Tuning a nanobody against a DUF6538 protein

The starting design is a 126-residue nanobody that lays its long CDR3 loop along the N-terminal strand of its target, a DUF6538 domain-containing protein from the Brucella/Ochrobactrum group. All structures and binding effects described here are computed, not measured.

Target sequence: MGLTLKYVQKTAAGTFRYHRRVPDDLRTFVGKRELTEFLGTTERQVGVRYVKIHGKFEKILKDALLKSKGATNVPKSDLSCRL

Starting nanobody: EVQLVESGGGLVQPGGSLRLSCAASGFTFSDSSMSWVRQAPGKGLEWIGRIDKGGNTEYNPSLKSLVTISRDNSKNTLYLQMNSLRAEDTATYYCARWVYEEDDEDGDEGVIHIYWGQGTTVTVSS

Predicted complex (target, then binder):
């Protein structure tokens, strides 16, 4: 059986960080090009921290996606949202 | 293909001891870092500890006095020795292999693959 933890970068110093590119169409709503955060230096630290950090960034991207849908559902030159 | 088969579980009385085994195949065991985790009924996964290829161990501080992880590379086998068992140690125990794989496409993302077996159940009861 298996589980995959995505968006993990091993640094040159041998530590791990969460590293995820923000989709181009969401960057203006997130305000960043990348979502990054230290995960730890050991398996234990990564395992403890990953779920919380991944969940936080998933929420950030979900919220940005909802904002982008509001902008695309208002067909006006300014970004007035009716929904 | 990676296979991990845990064994040695069963019914044990409080205060007793038990050694679990994990038979590994489908990868170079001697080059791998290996871990033990457990899941008590109705609870999430709890990390027990790990052993690297050099035999260095790290343990969950709350379990450190109760467990010892060892490996026998000639048998491709990982062990978990548990002592002074209590009812709260009742769980399914899994051995796990932790693999980091870098994404070559952009060079800025990677993945961790975690493999585990079907588990072996330990029940601590009088």
């Amino acid at each position: 059986m298996g589980l995959t933890l995505k968006y993990v970068q091993k640094t040159a110093a041998g530590t791990f960080r969460y590293h995820r590119r923000v989709p181009d169409d969401l960057r203006t709503f997130v305000g960043k090009r990348e979502l990054t955060e230290f995960l730890g230096t050991t398996e234990r630290q990564v395992g403890v921290r990953y779920v919380k950090i991944h969940g936080k960034f998933e929420k950030i991207l979900k919220d940005a996606l909802l904002k982008s849908k509001g902008a695309t559902n208002v067909p006006k030159s300014d970004l007035s949202c009716r929904l | 293909e990676v296979q991990l088969v845990e064994s040695g579980g069963g019914l044990v009385q409080p205060g007793g001891s038990l050694r679990l085994s994990c038979a590994a195949s489908g990868f170079t065991f001697s080059d791998s870092s290996m871990s033990w985790v457990r899941q008590a009924p109705g609870k999430g996964l709890e990390w027990i500890g790990r052993i690297d290829k050099g035999g260095n161990t790290e343990y969950n501080p709350s379990l450190k006095s109760l467990v010892t992880i060892s490996r026998d590379n000639s048998k491709n086998t990982l062990y978990l020795q548990m002592n002074s068992l209590r009812a709260e140690d009742t769980a399914t125990y899994y051995c796990a292999r932790w693999v980091y794989e870098e994404d070559d496409e952009d060079g800025d993302e990677g993945v961790i693959h975690i493999y585990w077996g079907q588990g072996t159940t330990v029940t601590v009861s009088s």

Numbering is sequential along each chain and follows no antibody scheme. The binder's Gly110, Ile112, Ile114 and Trp116 pair backbone to backbone with the target between Met1 and Val8, while Val111 and His113 rest on target Thr4. Tyr100 lies against target Gln9 and Lys10, and Trp98 against target Phe16, Glu43 and Val46. On the helix carrying those last two, target Glu43 also hydrogen-bonds to binder Ser35, and target Arg44 meets binder Trp47. Mutations are always in the binder.

Variant 1. Problem: What does Asp108His/Val111Ser do to the starting design? Solution: The variant outperforms it in silico and becomes the current lead. Position 108 loses its negative charge but keeps its backbone hydrogen bond to target His19. Ser111 only grazes target Thr4 and Lys6, where valine packed, and Glu109 leaves target Tyr7. These contacts do not explain the gain.

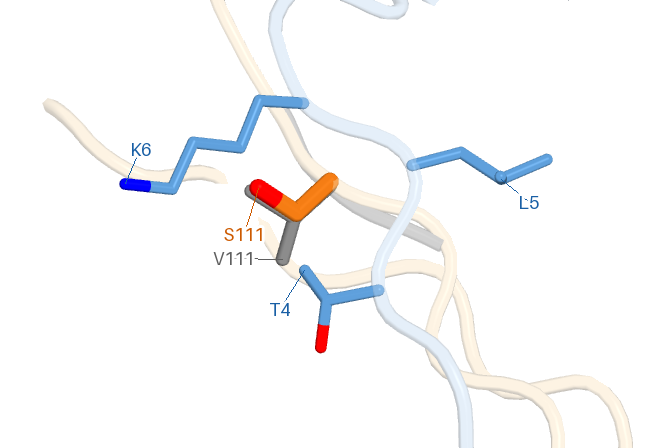
Val111Ser beside target Thr4, Leu5 and Lys6, with the old side chain gray, the new one orange and target residues blue. Here and below, any dashes link polar atoms that lie close in one sampled model; some don't hold up in repeat predictions, and the text doesn't count them.

Variant 2. Problem: How does the new lead respond to Glu109Asp/Ile112Tyr? Solution: The variant underperforms it badly in silico, and no reliable complex emerges. In the lead, Glu109 hydrogen-bonds to the backbone of target Arg21, and Ile112 nestles among target Leu5, Val8 and Phe16. Aspartate may fall short of its partner, or tyrosine may crowd that hydrophobic patch.

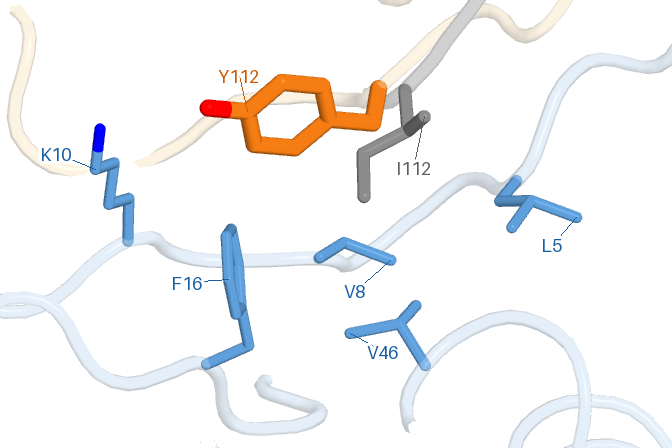
Ile112Tyr among target Leu5, Val8, Phe16 and Val46.

Variant 3. Problem: What happens with Trp98Lys/Ile112Phe? Solution: In silico it underperforms the lead by a wide margin and cannot be placed with confidence. Trp98 had covered target Glu43 and Val46. Lysine could in principle pair with the glutamate but lacks the broad ring, and phenylalanine may be too bulky for Ile112's place.

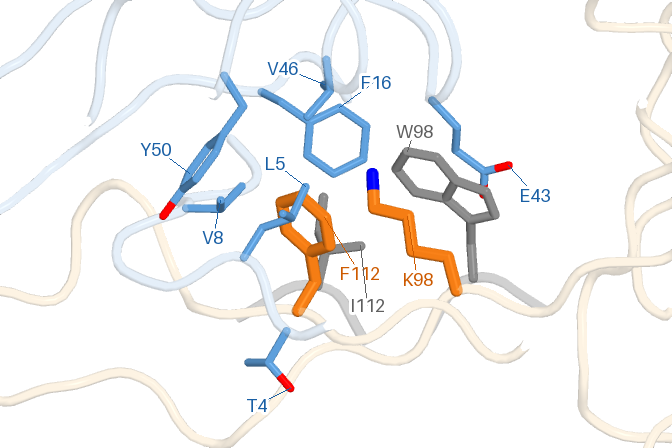
Trp98Lys/Ile112Phe laid onto the earlier pose, near target Leu5, Phe16, Glu43 and Val46.

Variant 4. Problem: How does Tyr100His/Ser111Phe fare? Solution: It heavily underperforms the lead in silico, leaving its position on the target uncertain. Tyr100 had lain along target Val8, Gln9 and Lys10 and hydrogen-bonded to the Lys10 backbone, a reach histidine may lack. Phenylalanine also adds bulk where serine only brushed the strand, so either mutation could be responsible.

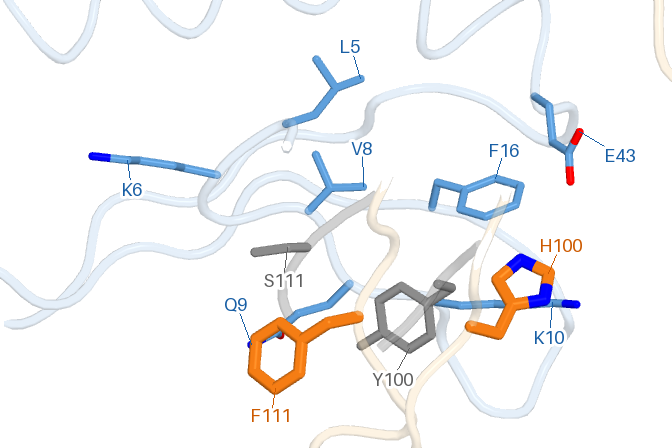
Tyr100His/Ser111Phe with target Lys6, Val8, Gln9 and Lys10.

Variant 5. Problem: What comes of Trp98Asp/Tyr100Asn? Solution: This pair underperforms the lead severely in silico, with no dependable pose. Two aromatic rings, one against the target helix and one against the strand, give way to short polar groups that probably cannot cover the same surface. Aspartate may also repel target Glu43.

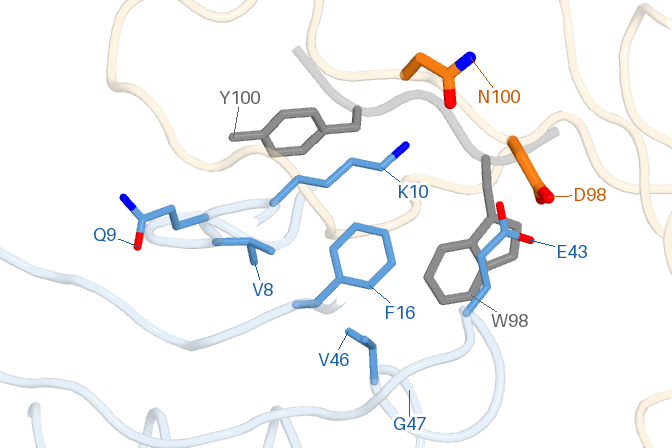
Trp98Asp/Tyr100Asn laid onto the earlier pose, near target Val8, Lys10, Glu43 and Val46.

Variant 6. Problem: Where does Arg50Val/Trp98Leu land? Solution: It greatly underperforms the lead in silico, and its docking is unresolved. Leucine keeps position 98 hydrophobic but may be too small to span target Glu43 and Val46. Arg50, in CDR2, made only slight contact with that glutamate, though losing its positive charge could matter too.

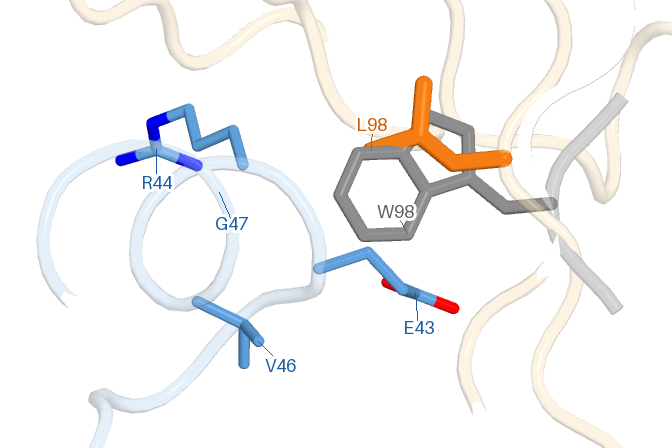
Trp98Leu facing target Glu43, Arg44, Val46 and Gly47.

Variant 7. Problem: What is the effect of His108Gln/Glu109Gly? Solution: It roughly matches the lead in silico and is not kept. Gln108 packs against target Tyr7 and Arg21 and takes over Glu109's hydrogen bond to the Arg21 backbone, while the backbones of Gly107 and Gly109 bond to target His19. Tyr100 and Ile112 each lose some packing, so gains and losses may cancel.

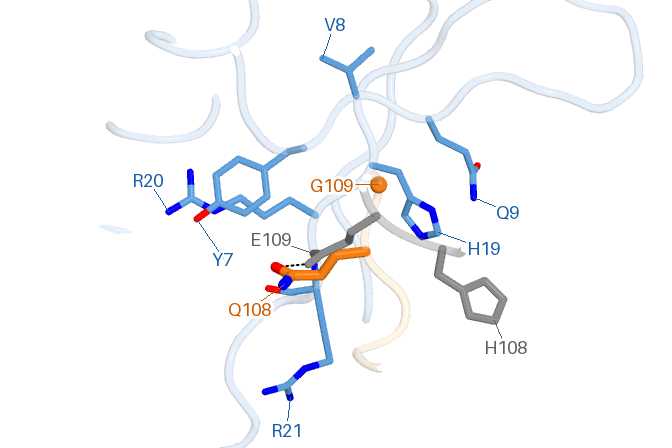
His108Gln/Glu109Gly near target Tyr7, His19 and Arg21, with the old binder laid onto the new pose.

Variant 8. Problem: How does Tyr100Phe/His113Val compare? Solution: It underperforms the lead in silico. Both new side chains still pack against the target, but phenylalanine drops the hydrogen bond to the backbone of target Lys10, and valine the one to target Thr4. His108 and Glu109 also lose their bonds to target His19 and Arg21. Packing alone seems not to replace these polar links.

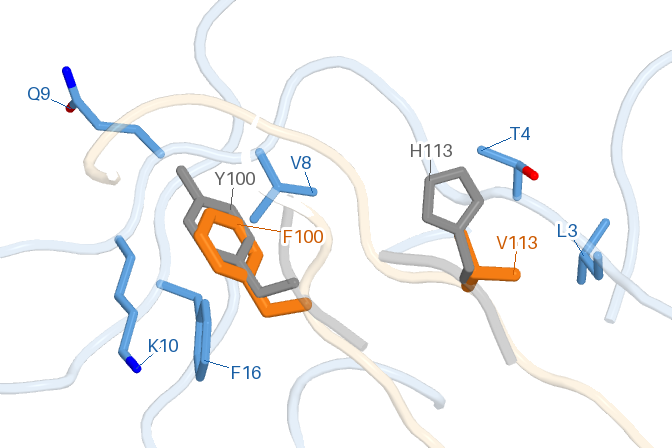
Tyr100Phe/His113Val with target Thr4, Val8, Lys10 and Phe16.

Variant 9. Problem: What about Ser111Asn/His113Phe? Solution: In silico, the variant underperforms the lead. Asn111 now rests against target Thr4, and so does Phe113, but the phenyl ring cannot make histidine's hydrogen bond to it. That loss is a plausible cause, although the two mutations are not separated.

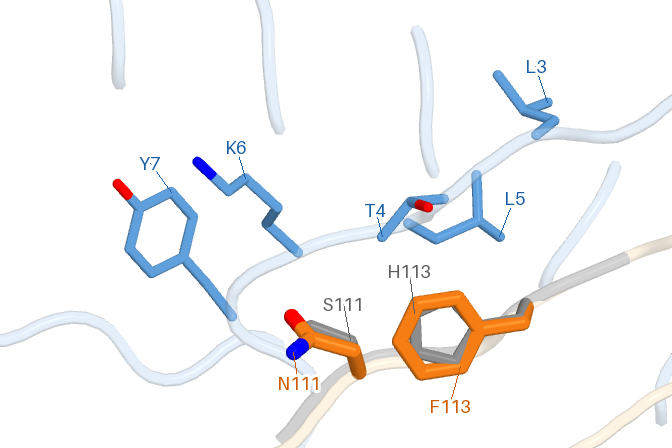
Ser111Asn/His113Phe along target Leu3 to Tyr7.

Variant 10. Problem: What does Gly107Pro/Gly110Ser/Ile112Leu bring? Solution: The trio underperforms the lead in silico. Pro107 skims target Gln9 as glycine did, and the backbone pairing at 110 and 112 holds, but Leu112 no longer reaches target Phe16. Asp106 gains a salt bridge to target Arg21, while Ser35 loses its bond to target Glu43 and Tyr100 leaves target Val8. The losses may outweigh the gains.

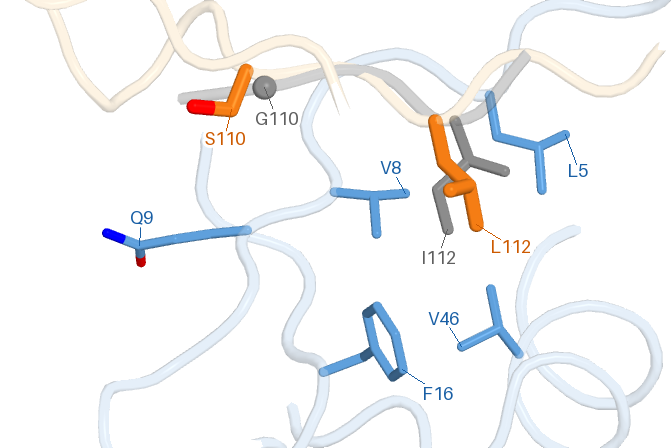
Gly110Ser/Ile112Leu near target Leu5, Val8, Gln9 and Phe16.

Variant 11. Problem: How does Tyr100Phe/Gly107Pro/Ile112Leu turn out? Solution: It underperforms the current lead in silico. Phe100 gives up target Gln9 and the hydrogen bond to the Lys10 backbone, Pro107 makes no lasting contact, and Leu112 again misses target Phe16. The thinner interface probably accounts for the result.

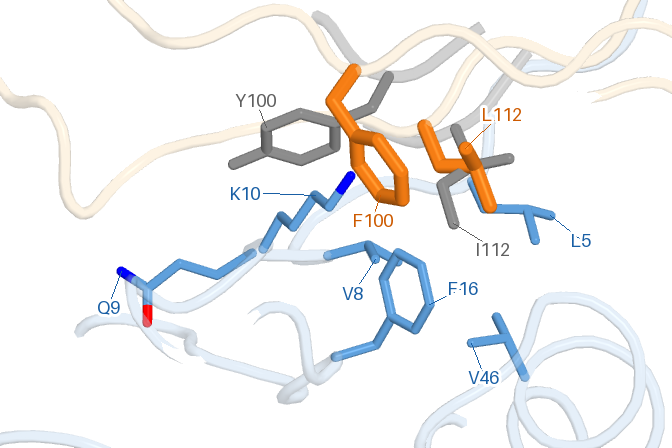
Tyr100Phe/Ile112Leu with target Leu5, Val8, Lys10 and Phe16.

Variant 12. Problem: What follows from Glu102Tyr/His113Thr? Solution: The variant underperforms the lead drastically in silico and yields no trustworthy pose. His113 had both packed against target Thr4 and hydrogen-bonded to it, and threonine offers less surface. Glu102 had no stable target contact, so any effect there may come through loop shape or charge.

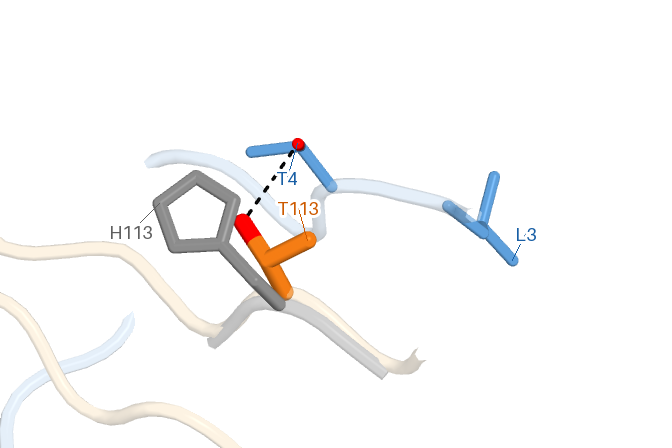
His113Thr beside target Leu3 and Thr4.

Variant 13. Problem: And what of Gly107Tyr/His113Thr? Solution: It underperforms the lead in silico, though less severely than variant 12. Thr113 keeps the hydrogen bond to target Thr4 but loses the packing, and Tyr107 finds no steady partner. The histidine ring may therefore matter, yet His113Thr alone seems unlikely to explain the previous collapse.

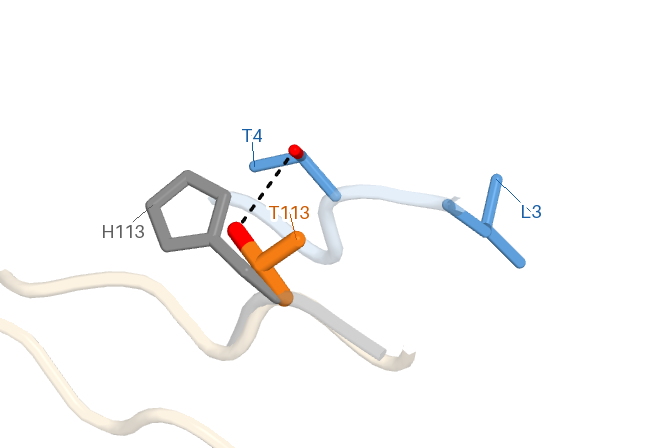
His113Thr with target Leu3 and Thr4.

Variant 14. Problem: How does Ser33Ala/His108Gly perform? Solution: It is about level with the lead in silico, so the lead stays. Position 33, in CDR1, has no consistent target contact before or after. Gly108 retains the hydrogen bond to target His19, which runs through the binder's backbone and needs no side chain.

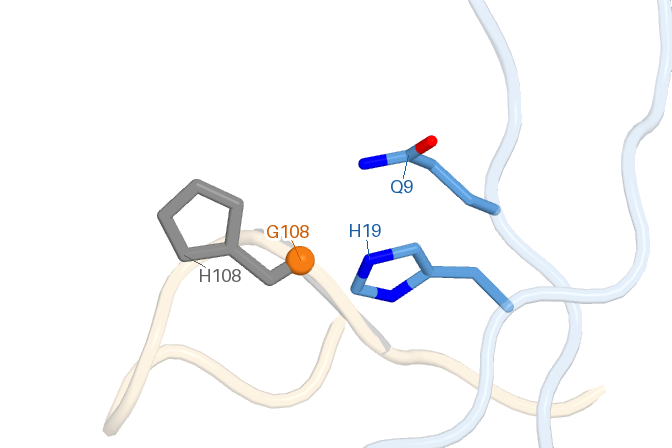
His108Gly near target Gln9 and His19.

Variant 15. Problem: What results from His108Asn/His113Thr/Ile114Val? Solution: This combination underperforms the lead in silico. Asn108 adds a backbone hydrogen bond to target Gln9, and Val114 stays paired with target Leu3. However, Thr113, Ile112 and Tyr100 lose their packing against target Thr4, Leu5 and Val8 respectively, which suggests a looser fit along the strand.

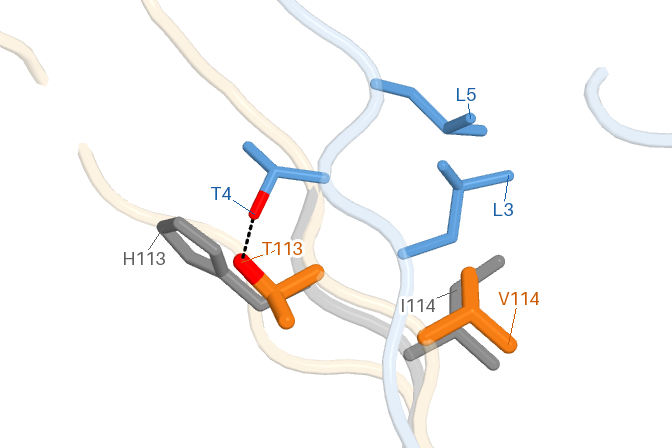
His113Thr/Ile114Val along target Leu3, Thr4 and Leu5.

Variant 16. Problem: Where does Arg50Tyr/Tyr100Asp/His113Tyr stand? Solution: In silico it underperforms the lead by a long way, with no convincing placement. Aspartate removes the ring that lay along target Val8 to Lys10, while tyrosines replace the residues next to target Glu43 and Thr4. Any of the three could contribute.

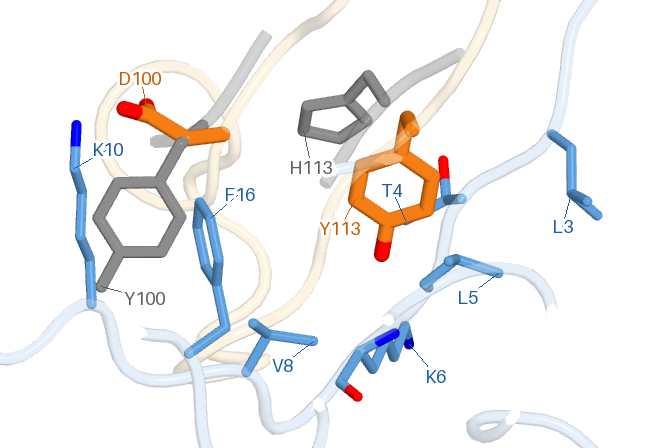
Tyr100Asp/His113Tyr laid onto the earlier pose, near target Thr4, Val8 and Lys10.

Variant 17. Problem: What does Ile112Leu/Ile114Phe do? Solution: It outperforms the lead in silico, and both mutations are carried forward. The backbone bonds to target Leu5 and Leu3 persist. Leu112's side chain keeps target Val8 but trades Leu5 and Phe16 for Glu43 and Val46 on the helix. Trp98 picks up target Leu5, and Ser35 loses its bond to target Glu43. Leucine did not shift this way in variants 10 and 11, so Phe114 may encourage the repacking, despite gaining no contact itself.

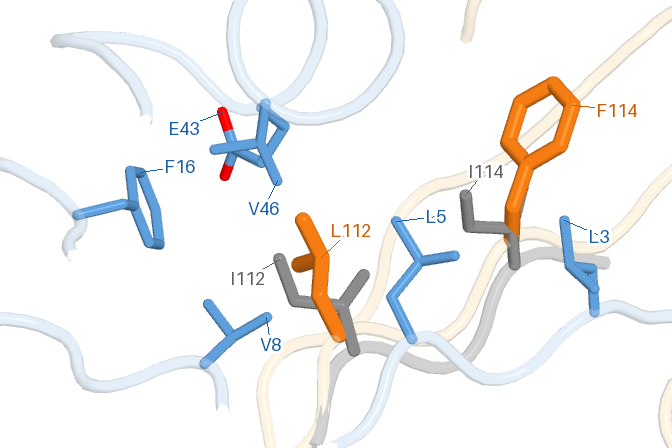
Ile112Leu/Ile114Phe with target Leu3, Leu5, Val8, Glu43 and Val46.

Variant 18. Problem: How does this lead take Thr57Ala/Gly107Pro/Gly110Ser? Solution: The variant outperforms it in silico and becomes the current lead. Ala57 has no stable target contact, Pro107 just brushes target Gln9, and Ser110 keeps the backbone bonds to target Tyr7 and Val8. His108 loses its backbone bonds to target Gln9 and His19 but gains packing against Arg21. Replacing two glycines may steady the loop, although both changes also appeared in variant 10, so context or Ala57 may matter.

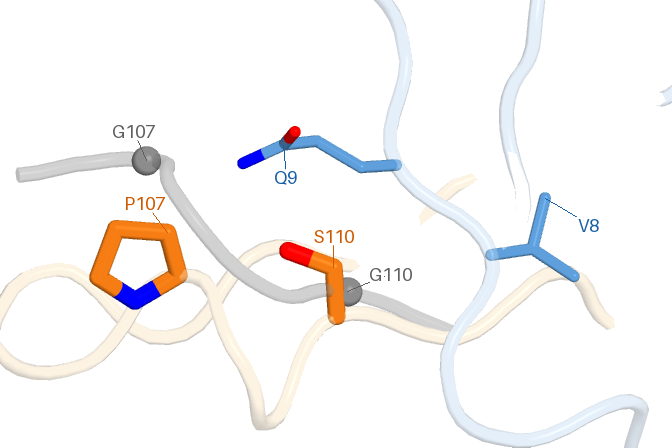
Gly107Pro/Gly110Ser beside target Val8 and Gln9.

Variant 19. Problem: What happens with His108Asn/Leu112Ile? Solution: It underperforms the current lead sharply in silico. His108 had hydrogen-bonded to target His19 and packed across His19, Arg20 and Arg21, whereas asparagine only rests on His19. Ile112 turns from the target helix back to Leu5 and Phe16. Either loss could explain the drop, even though Trp98 gains target Val46.

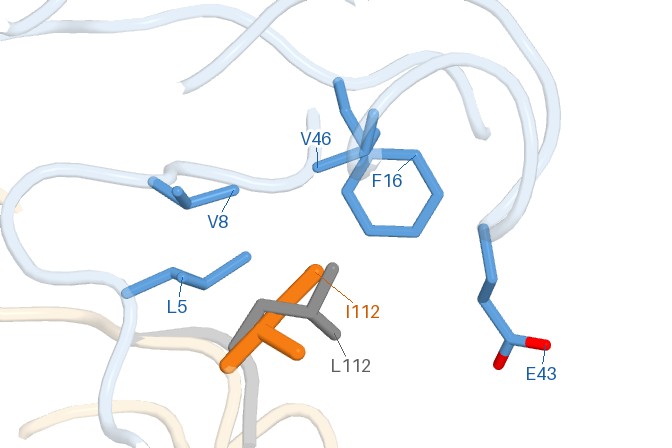
Leu112Ile among target Leu5, Val8, Phe16, Glu43 and Val46.

The best design is variant 18, which far outperforms the start in silico and has a moderately confident predicted interface. It carries Thr57Ala/Gly107Pro/Asp108His/Gly110Ser/Val111Ser/Ile112Leu/Ile114Phe.

Final nanobody: EVQLVESGGGLVQPGGSLRLSCAASGFTFSDSSMSWVRQAPGKGLEWIGRIDKGGNAEYNPSLKSLVTISRDNSKNTLYLQMNSLRAEDTATYYCARWVYEEDDEDPHESSLHFYWGQGTTVTVSS

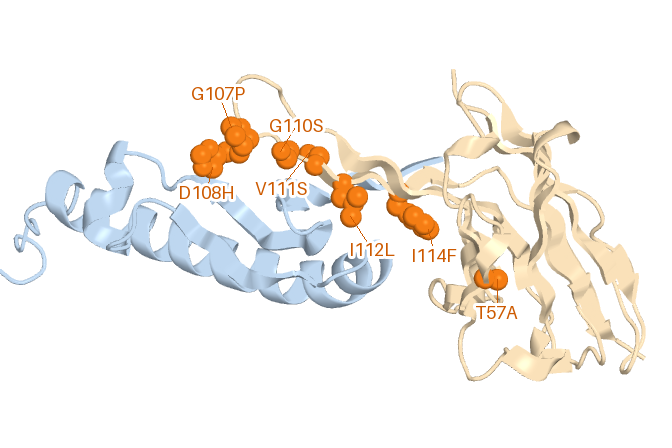
The whole final complex, with the target pale blue, the binder pale orange and side chains that differ from the start as orange spheres.

The predictions favor a binder that pairs its backbone with the target's N-terminal strand through positions 110, 112, 114 and 116. Around that pairing they favor Trp98 against target Leu5 and Glu43, and rings that both pack and hydrogen-bond: Tyr100 at target Lys10 and His113 at target Thr4. Every variant that changes one of these three binder residues underperforms, though always alongside other mutations. Binder Trp47 and Trp116 also pack against the target but are never varied.

At 112 the preference is for an aliphatic side chain, with leucine reaching the target helix when Phe114 accompanies it. Position 108 tolerates glutamine or glycine in an earlier lead, but in the final loop, with Pro107, Ser110 and a small Ser111, histidine against target His19 to Arg21 appears preferable. The predictions argue against aromatics at 112, smaller or charged residues at 98 and 100, and replacements at 113 that keep only the packing or only the hydrogen bond.